Mutating a minibinder against a sigma-70 domain protein

The starting design is an 84-residue helical minibinder that rests its second and third helices on an RNA polymerase sigma-70 domain-containing protein from Lachnoclostridium sp. An138.

Starting design: DEEEEEEEDEAELEAELAALLDSGITDEAAFFRRARKIMRRAMRKLARRAPSMSRKQVRRRRARIRTKIFKARVVFVLSQMANQ

Target, possibly one domain of the protein: MDIKMESFEKEELKDVLIIKNDSKEVADDTYFQEVVLEYINNKMDNIEKSIIKYRYGLCGQKMTQREVSNVLGVPCSYIDRVEKRALIKMQNYFDNKVGGI

The two are predicted to dock like this:
């Protein structure tokens, strides 16, 4: 029986409760915009990129999900799923690039 | 019910982040500082529940909290660039 699997060590609670990497998060703020833009421009596929750029006005005026849905001919639910997936992938990219977890 | 508590905690977190995004803050450092305070609050709530949860459950909730904070930061940054 592995007691560590059933209980929380004090150090694990520190990782959850006390943000031990506050200094790391502050340093990561310096690169945040650069990394986000790099991902959007160079790592997203064309449909994800278009959705993000239209939704947030990177190609002009900011568009709602409904407006993007009308322009691209896809459901709002699809746009929502693409945005959520893109954010998860972007977060993983950011974490790996700056050595975060 | 654990599912109901999780939904309430997530709804509260989303409401705090939505209020932050609607707060009118344009300074990135100030926004990120407040987002970290929101994250710390959410993590304290998780820590209070953690003794009654499996390690996998704790990791899953932690990951969801971190993703919501990350999303808010991305939304802020993109909104500021679009206003330029």
């Amino acid at each position: 029986m592995d007691i560590k699997m059933e209980s929380f060590e004090k150090e694990e609670l520190k990782d959850v409760l006390i943000i031990k990497n506050d200094s790391k998060e502050v340093a990561d703020d310096t690169y945040f915009q650069e990394v986000v833009l790099e991902y959007i421009n160079n790592k997203m596929d064309n449909i994800e990129k278009s959705i993000i750029k239209y939704r947030y006005g990177l190609c002009g005026q900011k568009m709602t999900q409904r407006e993007v849905s009308n322009v691209l001919g896809v459901p709002c639910s699809y746009i929502d799923r693409v945005e959520k997936r893109a954010l998860i992938k972007m977060q993983n990219y950011f974490d790996n690039k700056v050595g975060g977890i | 019910d654990e599912e109901e508590e999780e939904e309430e905690d997530e709804a509260e977190l989303e409401a705090e982040l939505a209020a932050l995004l609607d707060s009118g803050i344009t300074d990135e450092a100030a926004f990120f500082r407040r987002a970290r305070k929101i994250m710390r609050r959410a993590m304290r709530k998780l820590a209070r529940r953690a003794p009654s949860m499996s390690r996998k459950q704790v990791r899953r909730r932690r990951a969801r909290i971190r993703t919501k904070i990350f999303k808010a930061r991305v939304v802020f940054v993109l909104s500021q660039m679009a206003n330029q």

All structures and binding effects here are computed by a model, and none is measured in the laboratory.

Binder F70, V74, V77, L78 and M81, on helix 3, cover a largely hydrophobic target surface that includes F32, V36, L37, Y56 and M90. Binder R36, R40 and R73 pair with target D22 and D29, while binder A50, R55 and V58 meet target F8. Each step mutates the reference, meaning the best binder so far, and is compared with it.

What happens when V58A shortens a side chain on helix 3?

Prediction: Predicted affinity is about the same. Valine packs against target F8, whereas alanine makes no lasting contact, and binder L78 also loses target L58. Neither contact seems essential, and the starting design remains the reference.

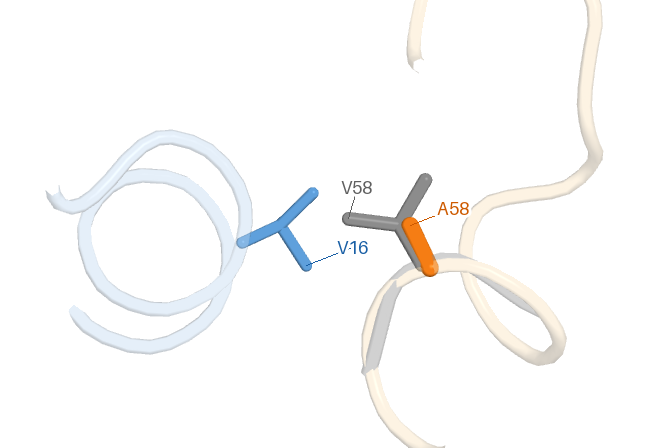
V58A near target V16, with the old binder overlaid on the new pose, the old side chain gray, the new one orange and target residues blue. In every panel, a dashed line is a polar contact in that particular model; some don't hold up in repeat predictions, and the text doesn't count them.

What does F70Y do by adding a hydroxyl to a helix 3 ring?

Prediction: The modelled interaction gets much weaker. Phenylalanine nestles among target F32, M90, Q91 and F94, but with tyrosine the binder cannot be placed reliably. This mostly nonpolar site may lack room for the extra group, though the uncertain structure cannot confirm that.

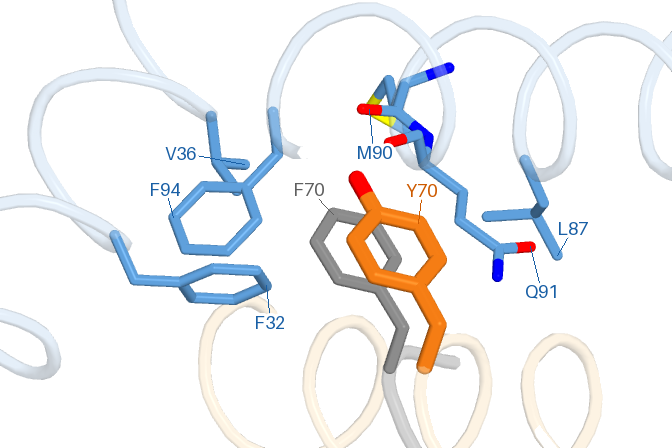
F70Y with target F32, V36, L87, M90, Q91 and F94.

How does the charge reversal R55E, on helix 3, fare?

Prediction: There is little change in predicted affinity. Glutamate gives up arginine's packing on target F8 and its salt bridge to target E12. The binder shifts, losing the V58 and L78 contacts with target F8 and L58, while its R36 finds target D22 and its M43 finds target I18. These gains may offset the losses.

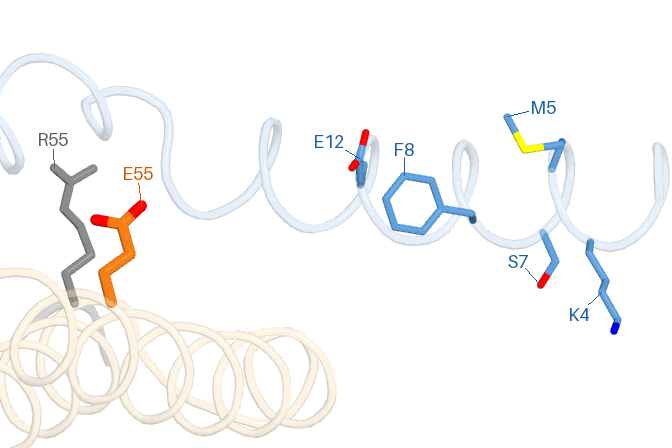
R55E with target K4, M5, S7, F8 and E12.

What follows from V74L, in the hydrophobic face of helix 3?

Prediction: The modelled interaction holds steady. Leucine keeps valine's contacts with target V36 and M90 but drops F32 and L87. Binder T67 and F70 take up target L87, binder S79 hydrogen-bonds to target K62, and binder L78 leaves target L58. The packing appears simply redistributed.

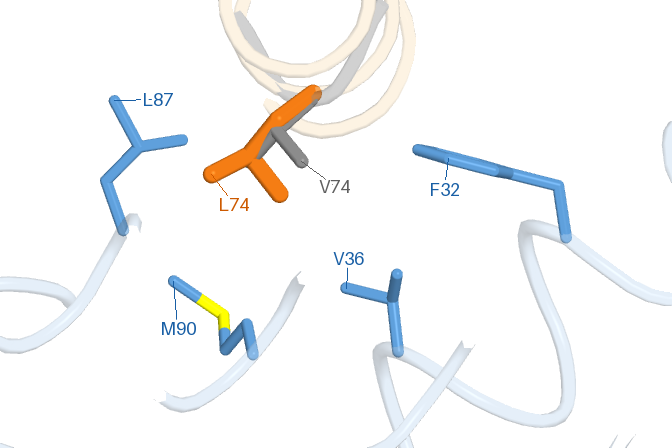
V74L with target F32, V36, L87 and M90.

What if M81N puts a polar group near the end of helix 3?

Prediction: Predicted affinity hardly moves. Methionine touches target Q33, L37 and L58, and the shorter asparagine reaches only L37. This end of the interface seems to tolerate some polarity.

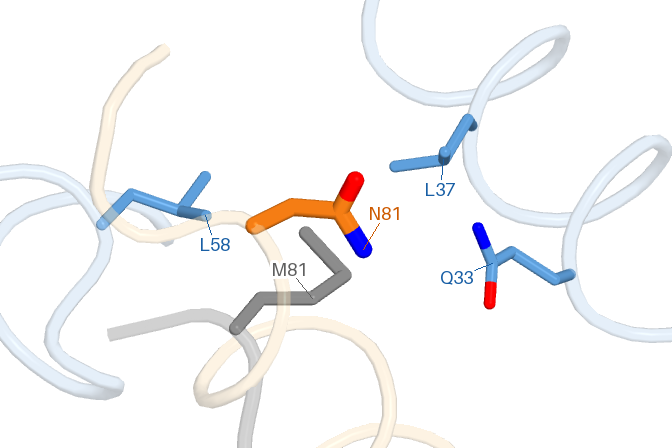
M81N with target Q33, L37 and L58.

How does V58I compare with the reference?

Prediction: The two are similar in predicted affinity. Isoleucine trades valine's packing on target F8 for a graze of target E12 and V16, and binder L78 loses target L58. The extra carbon apparently finds no pocket to fill.

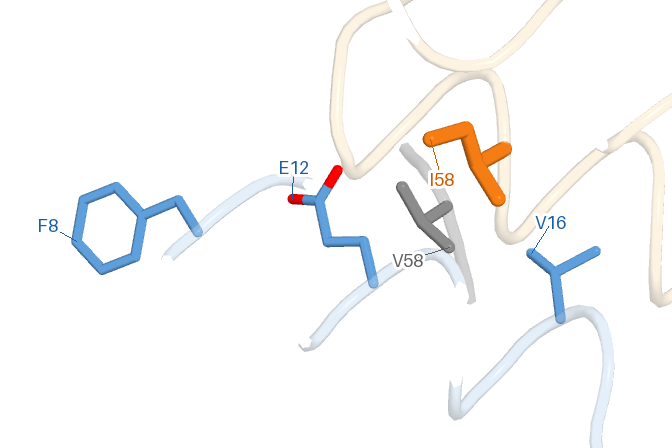
V58I with target F8, E12 and V16.

What does the larger ring of F70W do?

Prediction: Predicted affinity decreases. The model finds no trustworthy placement to replace phenylalanine's fit against target F32, M90, Q91 and F94. Tryptophan and tyrosine both being unfavorable suggests a site sensitive to size or added polarity.

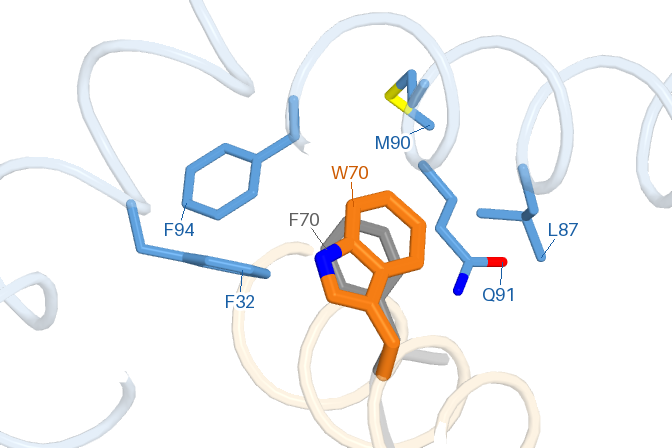
F70W with target F32, L87, M90, Q91 and F94.

And what about an aromatic ring through V58Y?

Prediction: The modelled interaction is essentially unchanged. Tyrosine loses valine's contact with target F8 and settles on nothing else. Small, branched and aromatic replacements all perform alike, so this position probably contributes little.

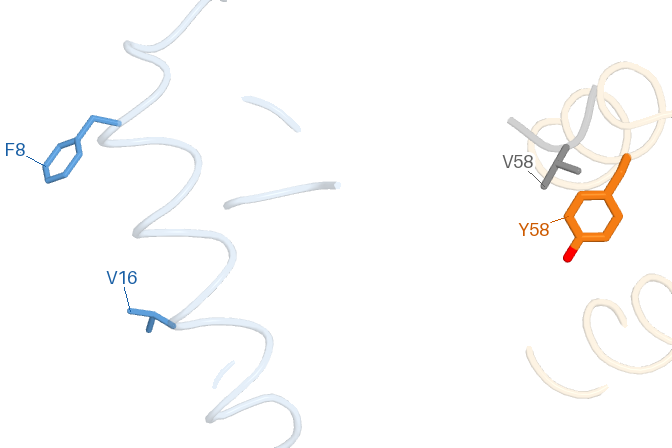
V58Y with target F8 and V16.

What happens when E6A on helix 1 and V75A on helix 3 are made together?

Prediction: Predicted affinity increases, and the double mutant becomes the reference. Binder position 6 has no stable target contact before or after, and position 75 packs on target Y56 either way. These contacts do not explain the gain, and neither mutation can be credited alone.

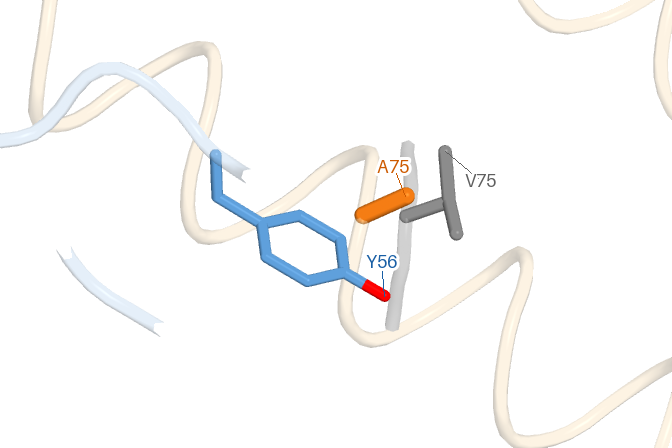
V75A with target Y56.

How does R36K, which keeps a positive charge on helix 2, perform?

Prediction: The modelled interaction gets weaker. In the reference, arginine packs on target E25 and forms salt bridges with E25 and D29, while lysine only brushes target A27. The binder moves, separating its R40 from target E25 and its M43 and L46 from target L17. Arginine's broad guanidinium group probably spans the acids in a way lysine cannot.

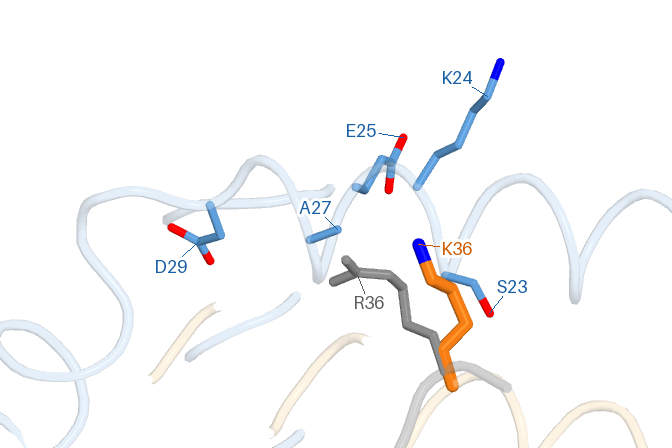
R36K with target S23, K24, E25, A27 and D29.

What comes of adding bulk to helix 2 with A47L?

Prediction: Predicted affinity stays level. Alanine skims target L13 and L17, and leucine packs properly on L17. However, binder M43 loses that same residue and binder V74 loses target L87, so the exchange may cancel out.

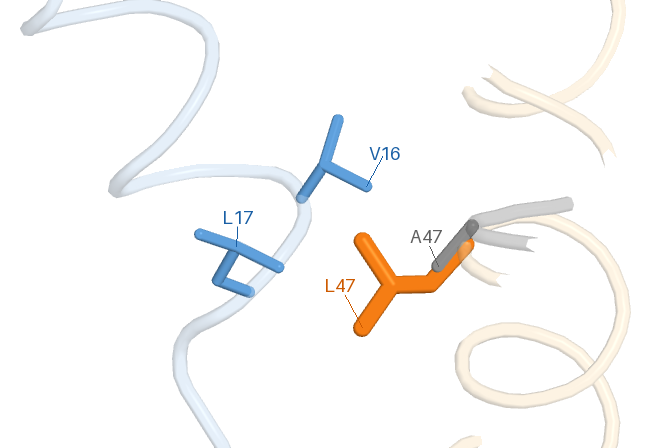
A47L with target V16 and L17.

What if R73G removes a side chain from helix 3?

Prediction: A large decrease in predicted affinity follows. Arginine pairs with target D29 and lies against target F32, which glycine scarcely reaches. The binder repositions, losing R36 packing and the R40 salt bridge at target E25, along with M43 packing on target L17. Glycine may also destabilize the helix.

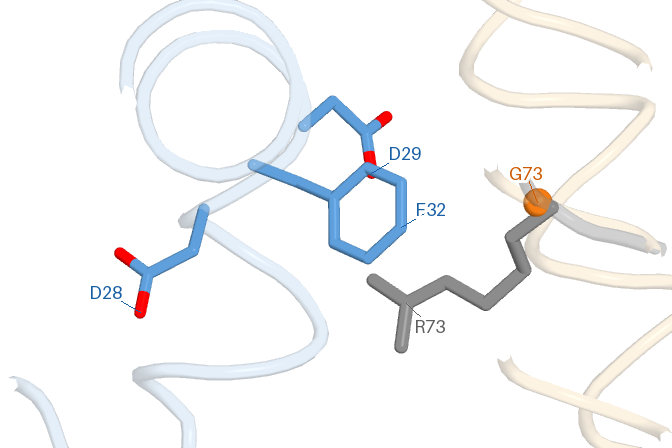
R73G with target D28, D29 and F32.

What is the effect of placing an acid on helix 2 with M39E?

Prediction: The modelled interaction is about as strong as before. Methionine rests on target I19, and glutamate has no persistent partner, which suggests that this hydrophobic contact is dispensable.

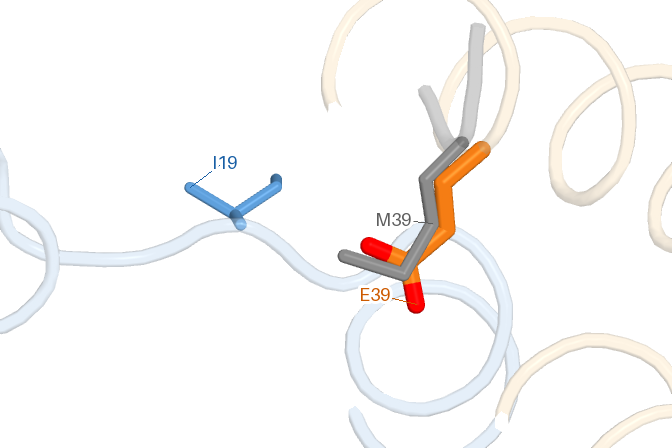
M39E with target I19.

How does the long, uncharged side chain of R73M fare?

Prediction: Predicted affinity decreases. Methionine keeps target F32 and, with binder I69 and F70, picks up target I101 as the binder shifts. The bridge to target D29 disappears, as do binder R40's bridge to target E25 and the M43 and L46 contacts with target L17. Added packing does not seem to replace the charge.

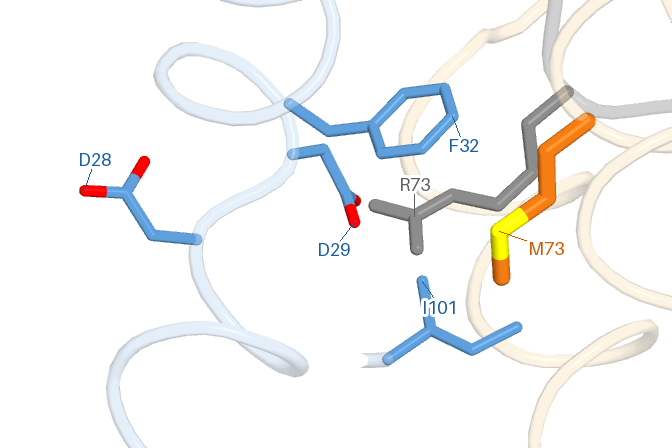
R73M with target D28, D29, F32 and I101.

What happens when F32L replaces a ring on the binder's helix 2?

Prediction: The modelled interaction weakens. Phenylalanine packs on target D29 and the target's own F32, whereas leucine meets target V26. In the altered pose, binder M39 and R62 gain target D22 and I18, but binder R36 loses target E25 and D29. The ring may help hold that arginine in register.

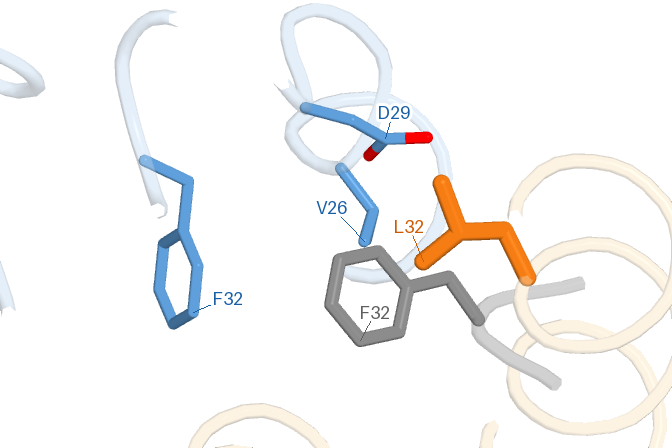
Binder F32L with target V26, D29 and F32.

What does the branched side chain of M81I do?

Prediction: Predicted affinity increases, and M81I joins the reference. Methionine by this stage touches only target L37, while isoleucine contacts Q33, L37 and L58. Its more rigid shape may fit better, although the neutral result for asparagine cautions against crediting contact with Q33 and L58 alone.

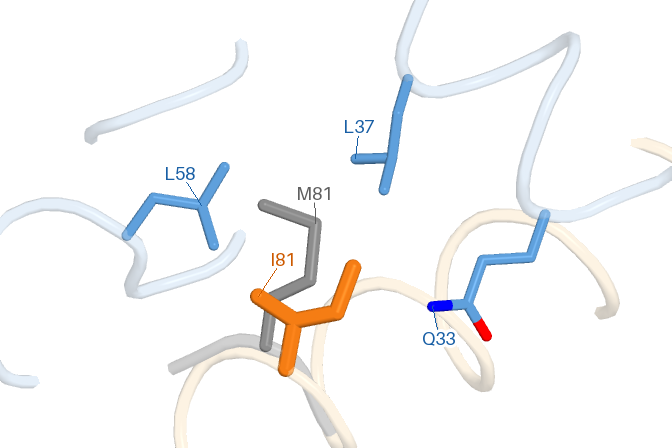
M81I with target Q33, L37 and L58.

How does R73L compare?

Prediction: The modelled interaction gets weaker. Leucine packs on target I19 and F32 but cannot form the salt bridge to D29. The binder slides, its F32 exchanging target D29 for I19, its R62 pairing with target D15 and its R36 leaving target E25. Every uncharged replacement at position 73 disturbs the pose, implying that arginine anchors it.

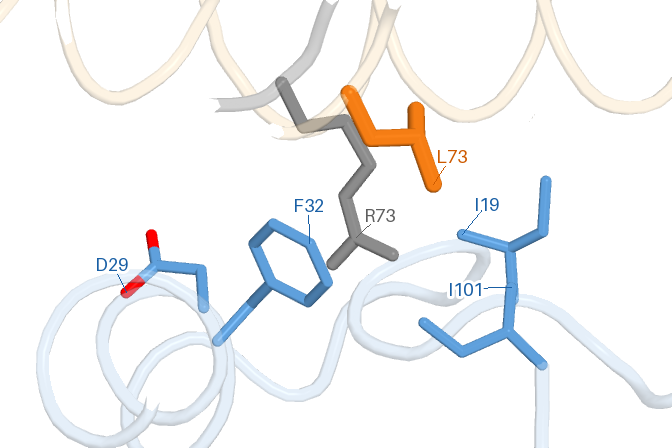
R73L with target I19, D29, F32 and I101.

What if T67L swaps a polar side chain on helix 3 for a nonpolar one?

Prediction: The modelled interaction gets stronger, so T67L is carried into the reference. Threonine's hydrogen bond to target Q91 gives way to leucine packing on target L87 and I88. Covering these hydrophobic residues is plausibly worth more than a hydrogen bond that water could also supply.

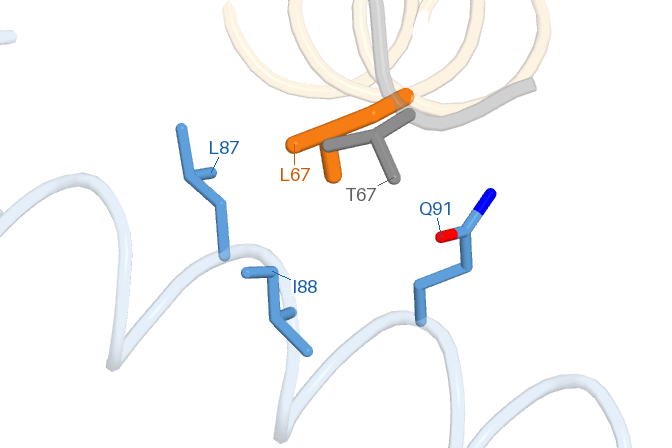
T67L with target L87, I88 and Q91.

What results from the hydrophobic substitution R36I?

Prediction: Predicted affinity decreases. Isoleucine touches target I19 instead of bridging target E25 and D29. As the binder moves, its I81 gains target Q33, but its F32 leaves target D29 and F32, its M43 leaves target L17, and its E28 comes near the like-charged target D29. As with lysine, losing arginine's hold on the acids seems to unseat helix 2.

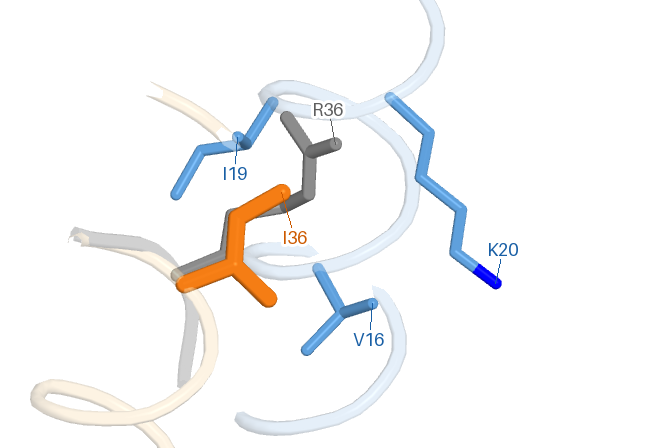
R36I with target V16, I19 and K20, the old binder overlaid on the new pose.

The best design overall carries E6A, T67L, V75A and M81I. Its interface is modelled with confidence, and its predicted affinity is far higher than at the start.

Final design: DEEEEAEEDEAELEAELAALLDSGITDEAAFFRRARKIMRRAMRKLARRAPSMSRKQVRRRRARIRLKIFKARVAFVLSQIANQ

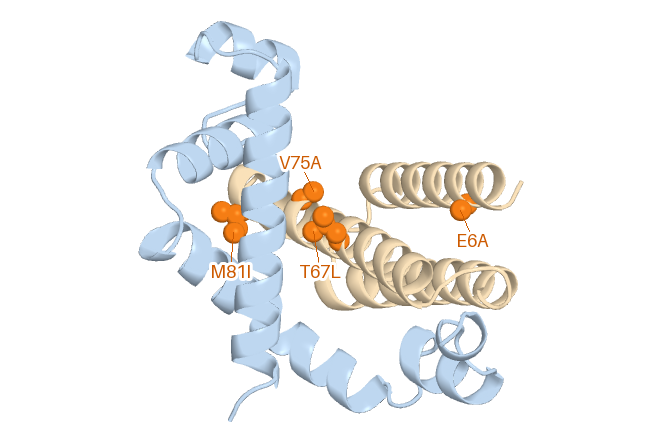
The final complex, with the target pale blue, the binder pale orange and the side chains that differ from the start as orange spheres.

What does this target want from a binder?

The predictions favor a hydrophobic helix 3 held in register by arginines. Binder position 70 suits phenylalanine, against target F32, M90, Q91 and F94. Leucine at 67 covers target L87 and I88, and isoleucine at 81 sits on target L37. Between them, binder V74, V77 and L78 continue the nonpolar face, with leucine tolerated at 74. Alanine at 75 is supported only together with E6A.

At the target's acidic patch, the predictions favor arginine at binder 36 for target E25 and D29, and at binder 73 for target D29, with phenylalanine at binder 32 alongside. Binder R40 adds salt bridges to target D22 and E25 but is untested by mutation. Binder positions 39, 47, 55 and 58 accept the substitutions tried with little predicted effect.

The changes to avoid, according to the model, are larger rings at binder 70, leucine at 32, uncharged residues at 73, especially glycine, and replacement of R36, even by lysine.